# Designing a nanobody against a bacterial GIY-YIG domain protein

The target is a bacterial GIY-YIG domain-containing protein.

Target sequence: MFYLYILYSTKNGRYYVGSCENINKRLRQHNLGLVRSTKFYLPWKIVYTEEYKTLSEARKREYQVKSWKKRVAIEKLINGLNLKKSRIHDSD

Starting nanobody, numbered sequentially rather than by an antibody scheme: QVQLVESGGGLVQVGGSLRLSCVVSGSISSNNVMGWYRQAPGKRREMVADIFSNGLAIYAGSVKGRFTISRDNAKKTSYLQMNNVKPEDTGVYYCRLPDSDIYWGQGTQVTVSS

In silico complex, binder last:
Amino acid sequence: MFYLYILYSTKNGRYYVGSCENINKRLRQHNLGLVRSTKFYLPWKIVYTEEYKTLSEARKREYQVKSWKKRVAIEKLINGLNLKKSRIHDSD
Amino acid sequence: QVQLVESGGGLVQVGGSLRLSCVVSGSISSNNVMGWYRQAPGKRREMVADIFSNGLAIYAGSVKGRFTISRDNAKKTSYLQMNNVKPEDTGVYYCRLPDSDIYWGQGTQVTVSS
């Protein structure tokens, strides 16, 4: 499975939108400072994910979400998540 | 115009508990994030906890398991329950809307004594 994911910086509240195959591995790469765009705002937490069967679908969704350019739009997406069914909290 | 007012700070003994409150006045997004930051003397301001409007809470590693953030959306209020406090928890605690660097409260002092 492939994922669209949104990270939240515990340093300053910034969001990062990405796509990957292995969510836990990718989060570790971010928090080890191995990703240039996110290394200055460590540490990061996953606050939202979507599952896709192909990387192409996940990347298309990533680009769509990035195109919104507004925190409120990202926050609306995150806040629509049902916490009782969310897998994000299990990885904390 | 948005204003944030913290309350509940004071003196607390090591291992004790304290509850902070923050009331937001003015117009804010229903999807906003509410947060708590703290600053000890001579140190940079650091994030303590943030909470999304759906209840998703994010904690700094140093307070996870000891502090609990919650919110009442109808009252535009966030709460920080501080349990098992340690000397390193001493500092000024600020309420914040993390979607903007300009919306800070005045701060409330928490002093942990032995």

All structures here are computational predictions, and the effects of mutations are calculated from the modelled interface rather than measured.

## 1. N31Y and A57L

The predicted outcome of N31Y and A57L for engagement of the target is a loss. The binder's N31, in CDR1, originally rests against the target's helical residues E75 and K76 and makes a backbone hydrogen bond to N79. Tyrosine keeps no stable contact, and CDR2 position 57 has none before or after.

The binder also shifts, and its F52 and N54 lose their contacts with the target's V47 and L81, respectively. Either larger side chain could be responsible. The starting design stays.

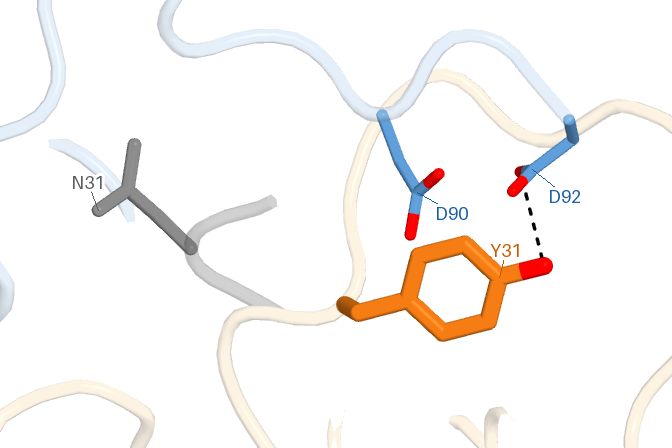
N31Y near the target's D90 and D92, with the old binder laid onto the new pose, the old side chain in gray, the new one in orange and target residues in blue. Only one of the repeated predictions is pictured each time, with dashes for its possible hydrogen bonds; the discussion ignores those that don't recur across predictions.

## 2. I58V and D99S

In the I58V and D99S variant, predicted recognition of the target improves over the starting design. In CDR2, the smaller valine keeps isoleucine's contacts with the target's Y8 and K45, and trades V47 for T10. In CDR3, D99 had placed a negative charge near the target's negative E75, whereas serine hydrogen-bonds to it.

Turning repulsion into a hydrogen bond is a plausible explanation, although the valine may contribute too. Both mutations carry forward.

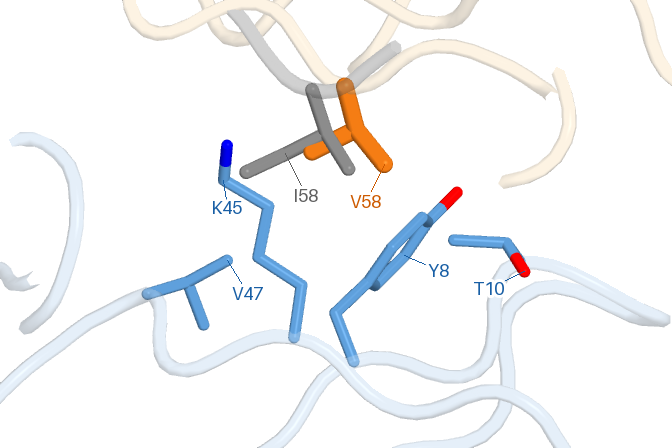
I58V with the target's Y8, T10, K45 and V47.

## 3. F52M and N54K

With F52M and N54K, both in CDR2, the modelled grip on the target loosens. The binder's F52 lies among the target's Y8, Y15, I78 and N79. Methionine reaches V47 but loses Y15 and N79. Lysine at 54 stays in contact with the target's N79 but gives up asparagine's hydrogen bond to the I78 backbone.

A flexible chain may fill this site less well than a flat ring, but the lost hydrogen bond could also explain the result.

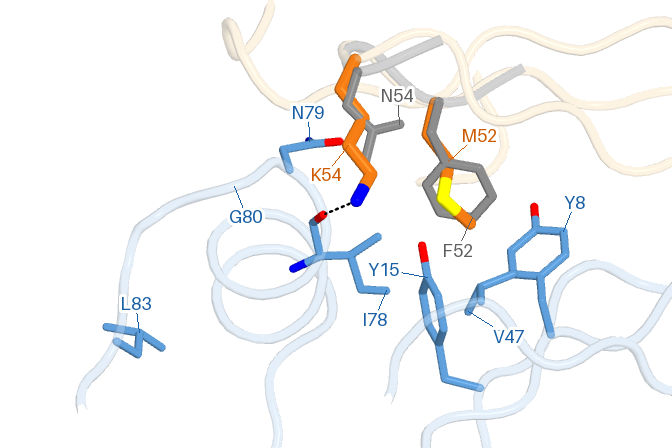
F52M and N54K with target residues including Y8, Y15, V47, I78 and N79.

## 4. N31T and N54S

Relative to the best design so far, N31T and N54S make a roughly equivalent predicted binder. Threonine drops N31's contacts with the target helix, while the binder's neighboring N32 moves against the target's E75. Serine at 54 loses the bond to the target's I78 backbone but adds one to N79.

These exchanges appear to balance out, and neither mutation is kept.

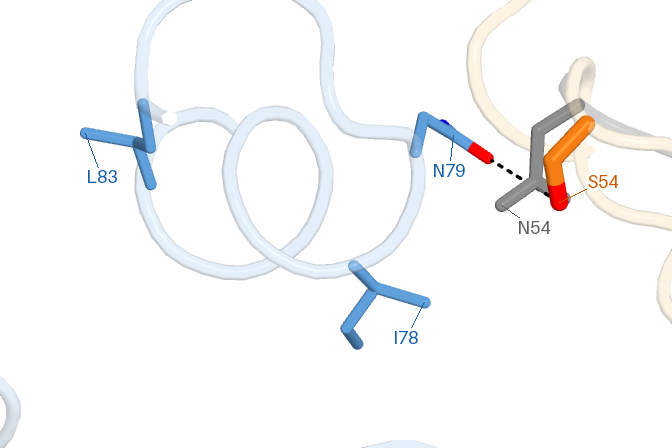
N54S with the target's I78, N79 and L83.

## 5. N31S

N31S alone brings essentially no change in predicted engagement. Serine lets go of the target's E75, K76 and N79, and the binder's N32 again settles against E75. The original contacts at 31 thus seem dispensable, perhaps because the next residue can compensate. Asparagine stays.

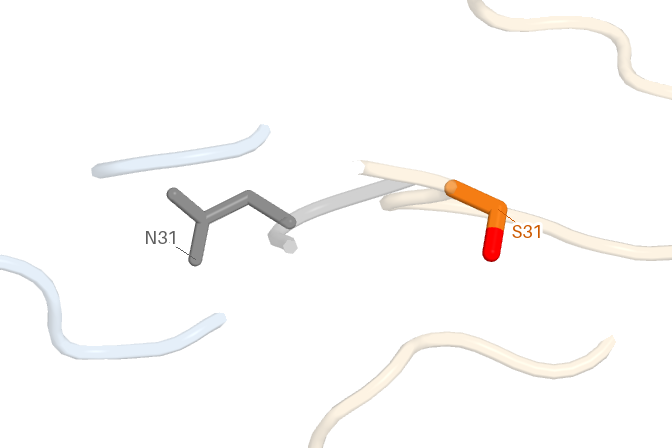
N31S, with the old binder laid onto the new pose and no target residue close enough to draw.

## 6. S99I

In the S99I variant, computed recognition is poorer than in the best design so far. Isoleucine has no hydroxyl to continue serine's hydrogen bond with the target's E75, and it finds no lasting contact instead. The binder's N31 also loses its backbone bond to the target's N79.

This single mutation suggests that a polar group at 99 is useful beside the target's glutamate.

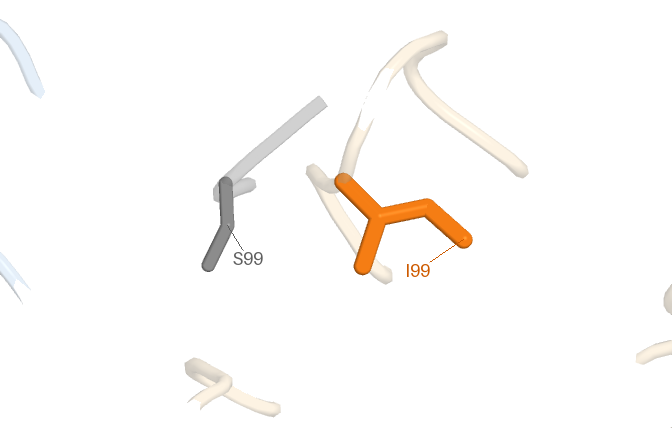
S99I, with the old binder laid onto the new pose and no target residue within drawing range.

## 7. S53L and L56N

The S53L and L56N variant has a looser predicted grip. These CDR2 mutations swap polar and nonpolar character. Leucine at 53 keeps the backbone bond to the target's N79 but loses serine's other hydrogen bond to it. Asparagine at 56 only grazes the target's V47, where leucine had made a hydrophobic contact.

The binder shifts, and its N31 leaves the target helix. Added bulk at 53 or weaker packing at 56 could be the cause.

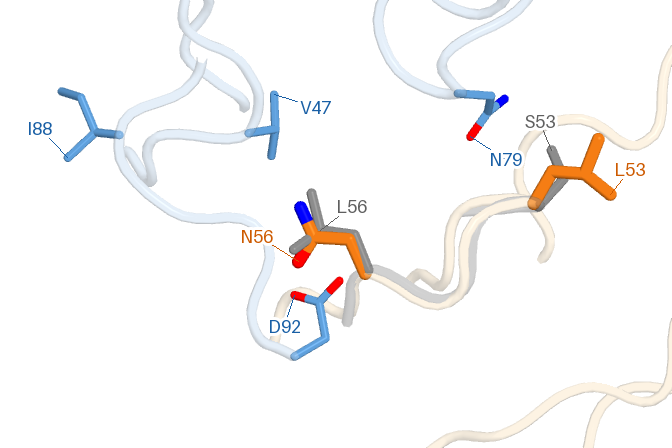
S53L and L56N with the target's V47, N79, I88 and D92.

## 8. S99L

S99L makes the nanobody a poorer predicted binder than the best design so far. Leucine does find a partner, leaning against the target's R71, but the hydrogen bond to E75 is gone. As with isoleucine, a hydrophobic side chain seems an inadequate replacement for the small hydroxyl group.

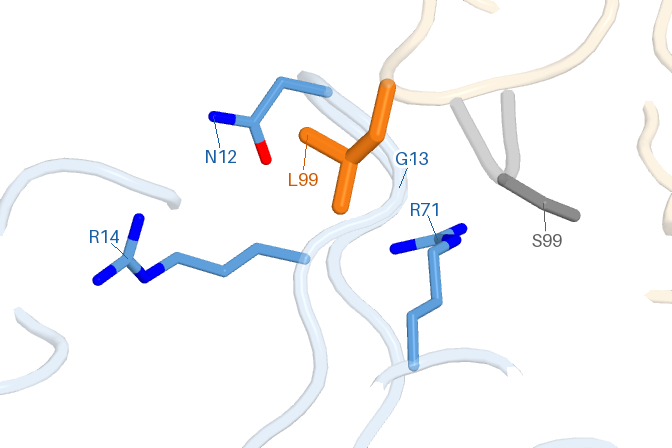
S99L near the target's N12, G13, R14 and R71, with the old binder laid onto the new pose.

## 9. P98V and S99D

The outcome of P98V and S99D is a large loss in predicted engagement. The binder's P98, in CDR3, had only brushed the target's Y8 and R71, while S99 bonded to E75. The variant cannot be placed reliably, so its contacts are unknown.

Aspartate could restore the repulsion with the target's E75, but the starting design docked with that residue. Losing proline's constraint on the loop may therefore matter as well.

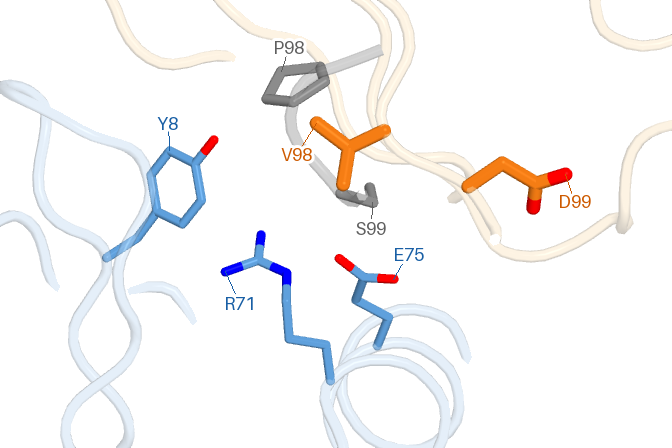
P98V and S99D near the target's Y8, R71 and E75, with the variant laid onto the earlier design's pose.

## 10. N31W and P98L

With N31W and P98L, predicted recognition is far poorer than in the best design so far. A large tryptophan replaces the asparagine beside the target's E75, K76 and N79, and leucine replaces the rigid CDR3 proline. No trustworthy binding arrangement emerges. Crowding in CDR1 and a changed CDR3 shape are both possible, and this pair cannot separate them.

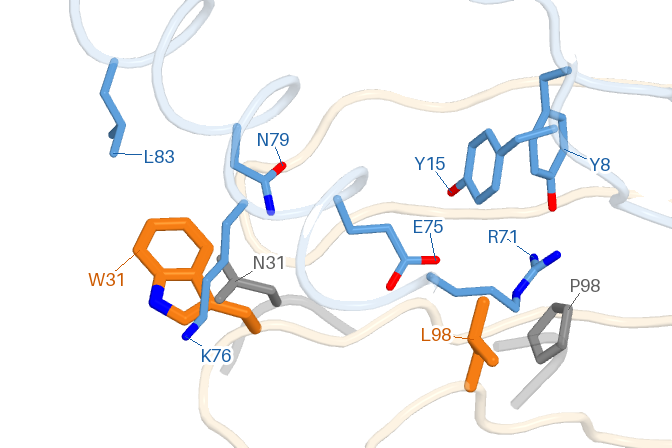
N31W and P98L with target residues including Y8, R71, E75, K76 and N79.

## 11. P98H and S99W

The computed grip of the P98H and S99W variant loosens. Histidine makes more contact than proline did, lying against the target's R71 and hydrogen-bonding to E75. Tryptophan, however, gives up serine's bond to E75 and only skims V72.

The binder's N31 also loses the target's E75 and N79, and the binder's R96 comes close to the target's R71, pairing positive charges. These costs apparently outweigh what histidine adds.

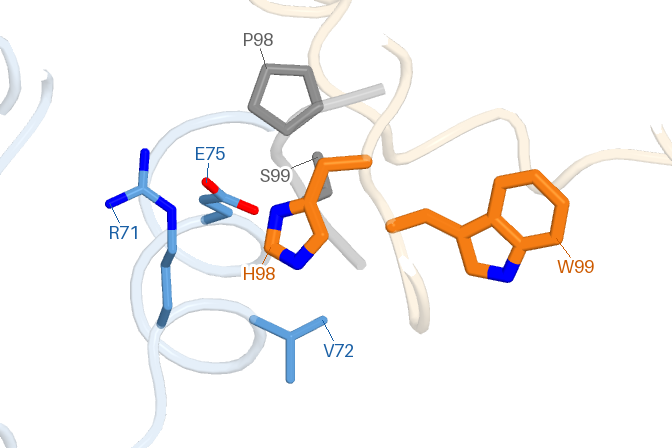
P98H and S99W with the target's R71, V72 and E75, the old binder laid onto the new pose.

## 12. N31R and P98A

Relative to the best design so far, N31R and P98A make a much poorer predicted binder. Arginine introduces a long, positive side chain where asparagine touched both the target's negative E75 and its positive K76. The model yields no dependable placement, so contacts cannot explain the loss.

Each variant lacking the binder's P98 has fared worse, which hints at a structural role, but each also carries a second mutation.

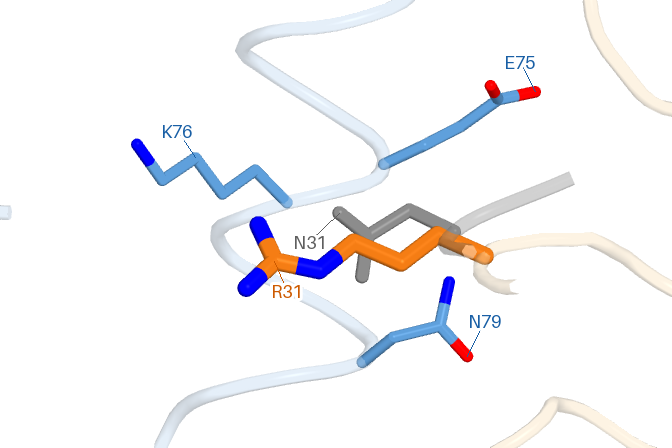
N31R with the target's E75, K76 and N79.

## 13. D50N and A57M

For predicted engagement, D50N and A57M together are a large loss. In CDR2, D50 had touched and hydrogen-bonded to the target's Y8, while A57 made a glancing contact with K45. Asparagine removes the charge at 50, and methionine adds bulk at 57. The resulting complex is too uncertain to show which change does the damage.

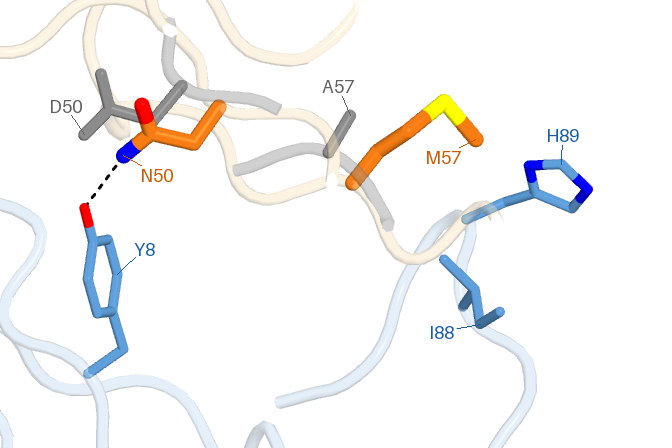
D50N and A57M with the target's Y8, I88 and H89.

## 14. D50V

In the D50V variant, predicted recognition improves over the best design so far. Valine loses the hydrogen bond to the target's Y8 but still sits against that residue. Elsewhere, the binder's S99 gains a hydrogen bond to the target's R71, while the binder's N31 loses contact with E75.

Burying a carboxylate means stripping away its water, so a small hydrophobic group may suit the tyrosine better even without a hydrogen bond. This also suggests that losing the charge was not, by itself, the trouble in variant 13. D50V carries forward.

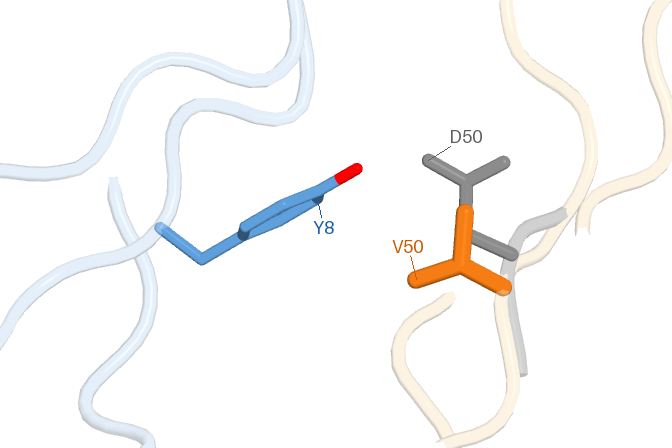
D50V beside the target's Y8.

## 15. F52Y

With F52Y, the modelled grip loosens sharply. The binder's phenylalanine is surrounded by the target's Y8, Y15, V47, I78 and N79. Tyrosine adds only a hydroxyl, yet the variant has no reliable docked position. A snug, largely hydrophobic site may have little room for a polar tip on the ring.

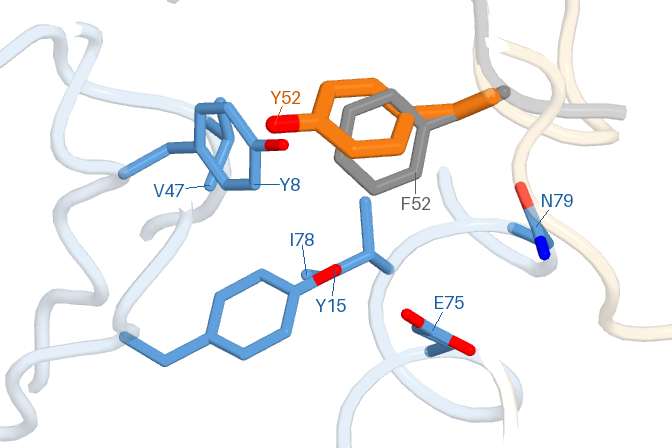
F52Y among the target's Y8, Y15, V47, E75, I78 and N79, with the variant laid onto the earlier design's pose.

## 16. S53G and Y59K

Relative to the best design so far, S53G and Y59K make a better predicted binder. Glycine gives up serine's hydrogen bonds to the target's N79, which now bonds to the binder's N31 and loses contact with its F52. At 59, also in CDR2, tyrosine had only grazed the target's T10 and K45. Lysine forms a salt bridge with the target's terminal D92 and a backbone hydrogen bond to S91.

More of the target's tail joins in, with I88 meeting the binder's L56 and D90 bonding to the backbone of the binder's A57. Recruiting this acidic tail likely helps, though lysine's share cannot be separated from glycine's. Both mutations carry forward.

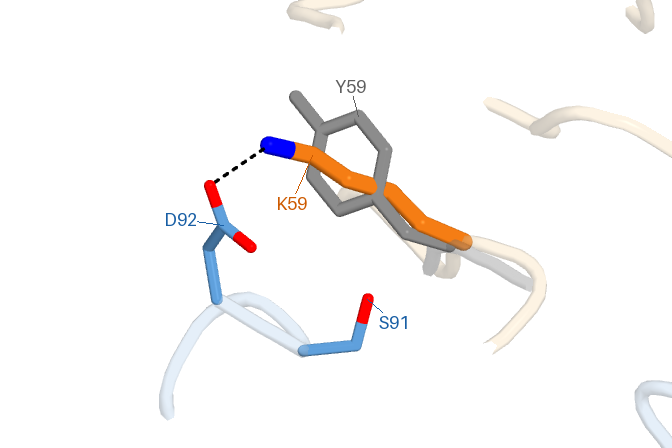
Y59K with the target's S91 and D92.

## 17. N31M

The predicted outcome of N31M for engagement is about no change. Methionine abandons asparagine's contact with the target's K76 and its bond to N79. The binder's N32 steps in, hydrogen-bonding to the target's E75 and N79, while the binder's S99 loses R71. Once again the neighboring residue seems to compensate, and the mutation is not kept.

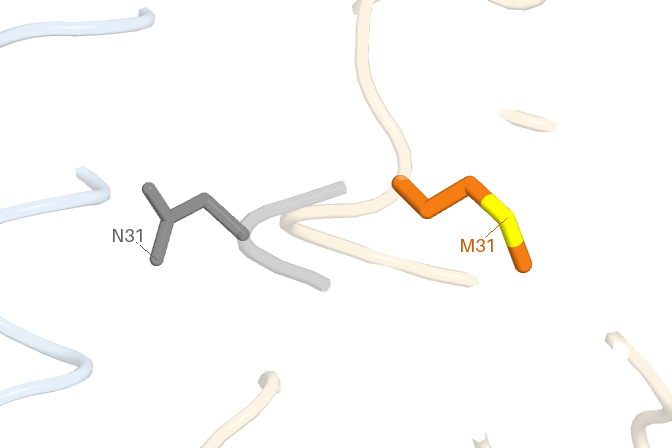
N31M, with the old binder laid onto the new pose and no target residue near enough to show.

## 18. F52Y

With F52Y, now in the design carrying G53 and K59, predicted recognition is far poorer. Tyrosine hydrogen-bonds to the target's Y15 and still touches I78, but loses phenylalanine's packing with Y8, Y15 and V47. The binder's L56 and A57 also lose their contacts with the target's I88 and D90.

Accommodating the hydroxyl seems to cost more packing than the new bond repays, consistent with variant 15. Phenylalanine stays.

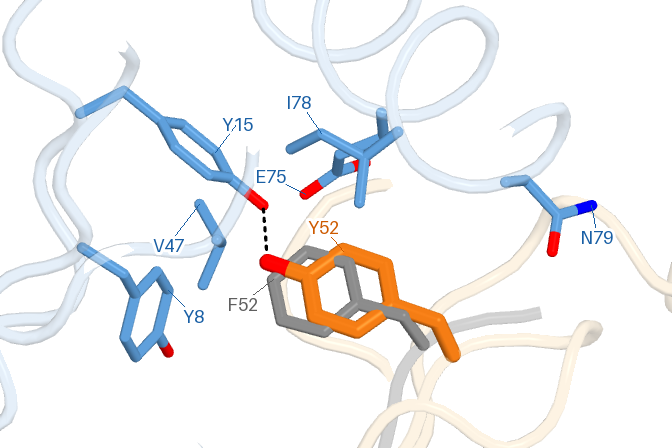
F52Y with the target's Y8, Y15, V47, E75, I78 and N79.

## The final design

The best design overall is variant 16, which combines D50V, S53G, I58V, Y59K and D99S. It is predicted to bind far better than the starting nanobody, and its interface is modelled with confidence.

Final sequence: QVQLVESGGGLVQVGGSLRLSCVVSGSISSNNVMGWYRQAPGKRREMVAVIFGNGLAVKAGSVKGRFTISRDNAKKTSYLQMNNVKPEDTGVYYCRLPSSDIYWGQGTQVTVSS

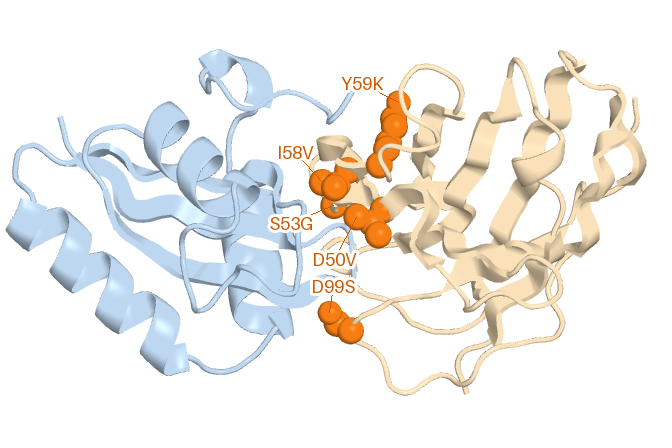
The whole final complex, with the target in pale blue, the binder in pale orange and side chains that differ from the start as orange spheres.

## What this target wants from a binder

The predictions favor a hydrophobic CDR2 core. The binder's F52 sits among the target's Y8, Y15, V47 and I78, supported by small valines at 50 and 58 against Y8 and by leucine at 56 against V47, L83 and I88. Valine is preferred to aspartate at 50, and tyrosine at 52 is strongly disfavored.

Around that core, the predictions favor polar partners. The binder's N54 bonds to the target's backbone at I78 and L81, and its S99 bonds to R71 and E75. Lysine at 59, introduced together with glycine at 53, pairs with the target's D92, while the backbone at binder positions 57 and 59 holds the tail. Binder position 31 is more forgiving, accepting serine or methionine with little effect.

Hydrophobic replacements at binder position 99 are best avoided, and probably a negative charge there too. Replacing the binder's P98, enlarging its A57 or putting an aromatic residue or arginine at 31 also looks risky, although those changes were only tested alongside other mutations.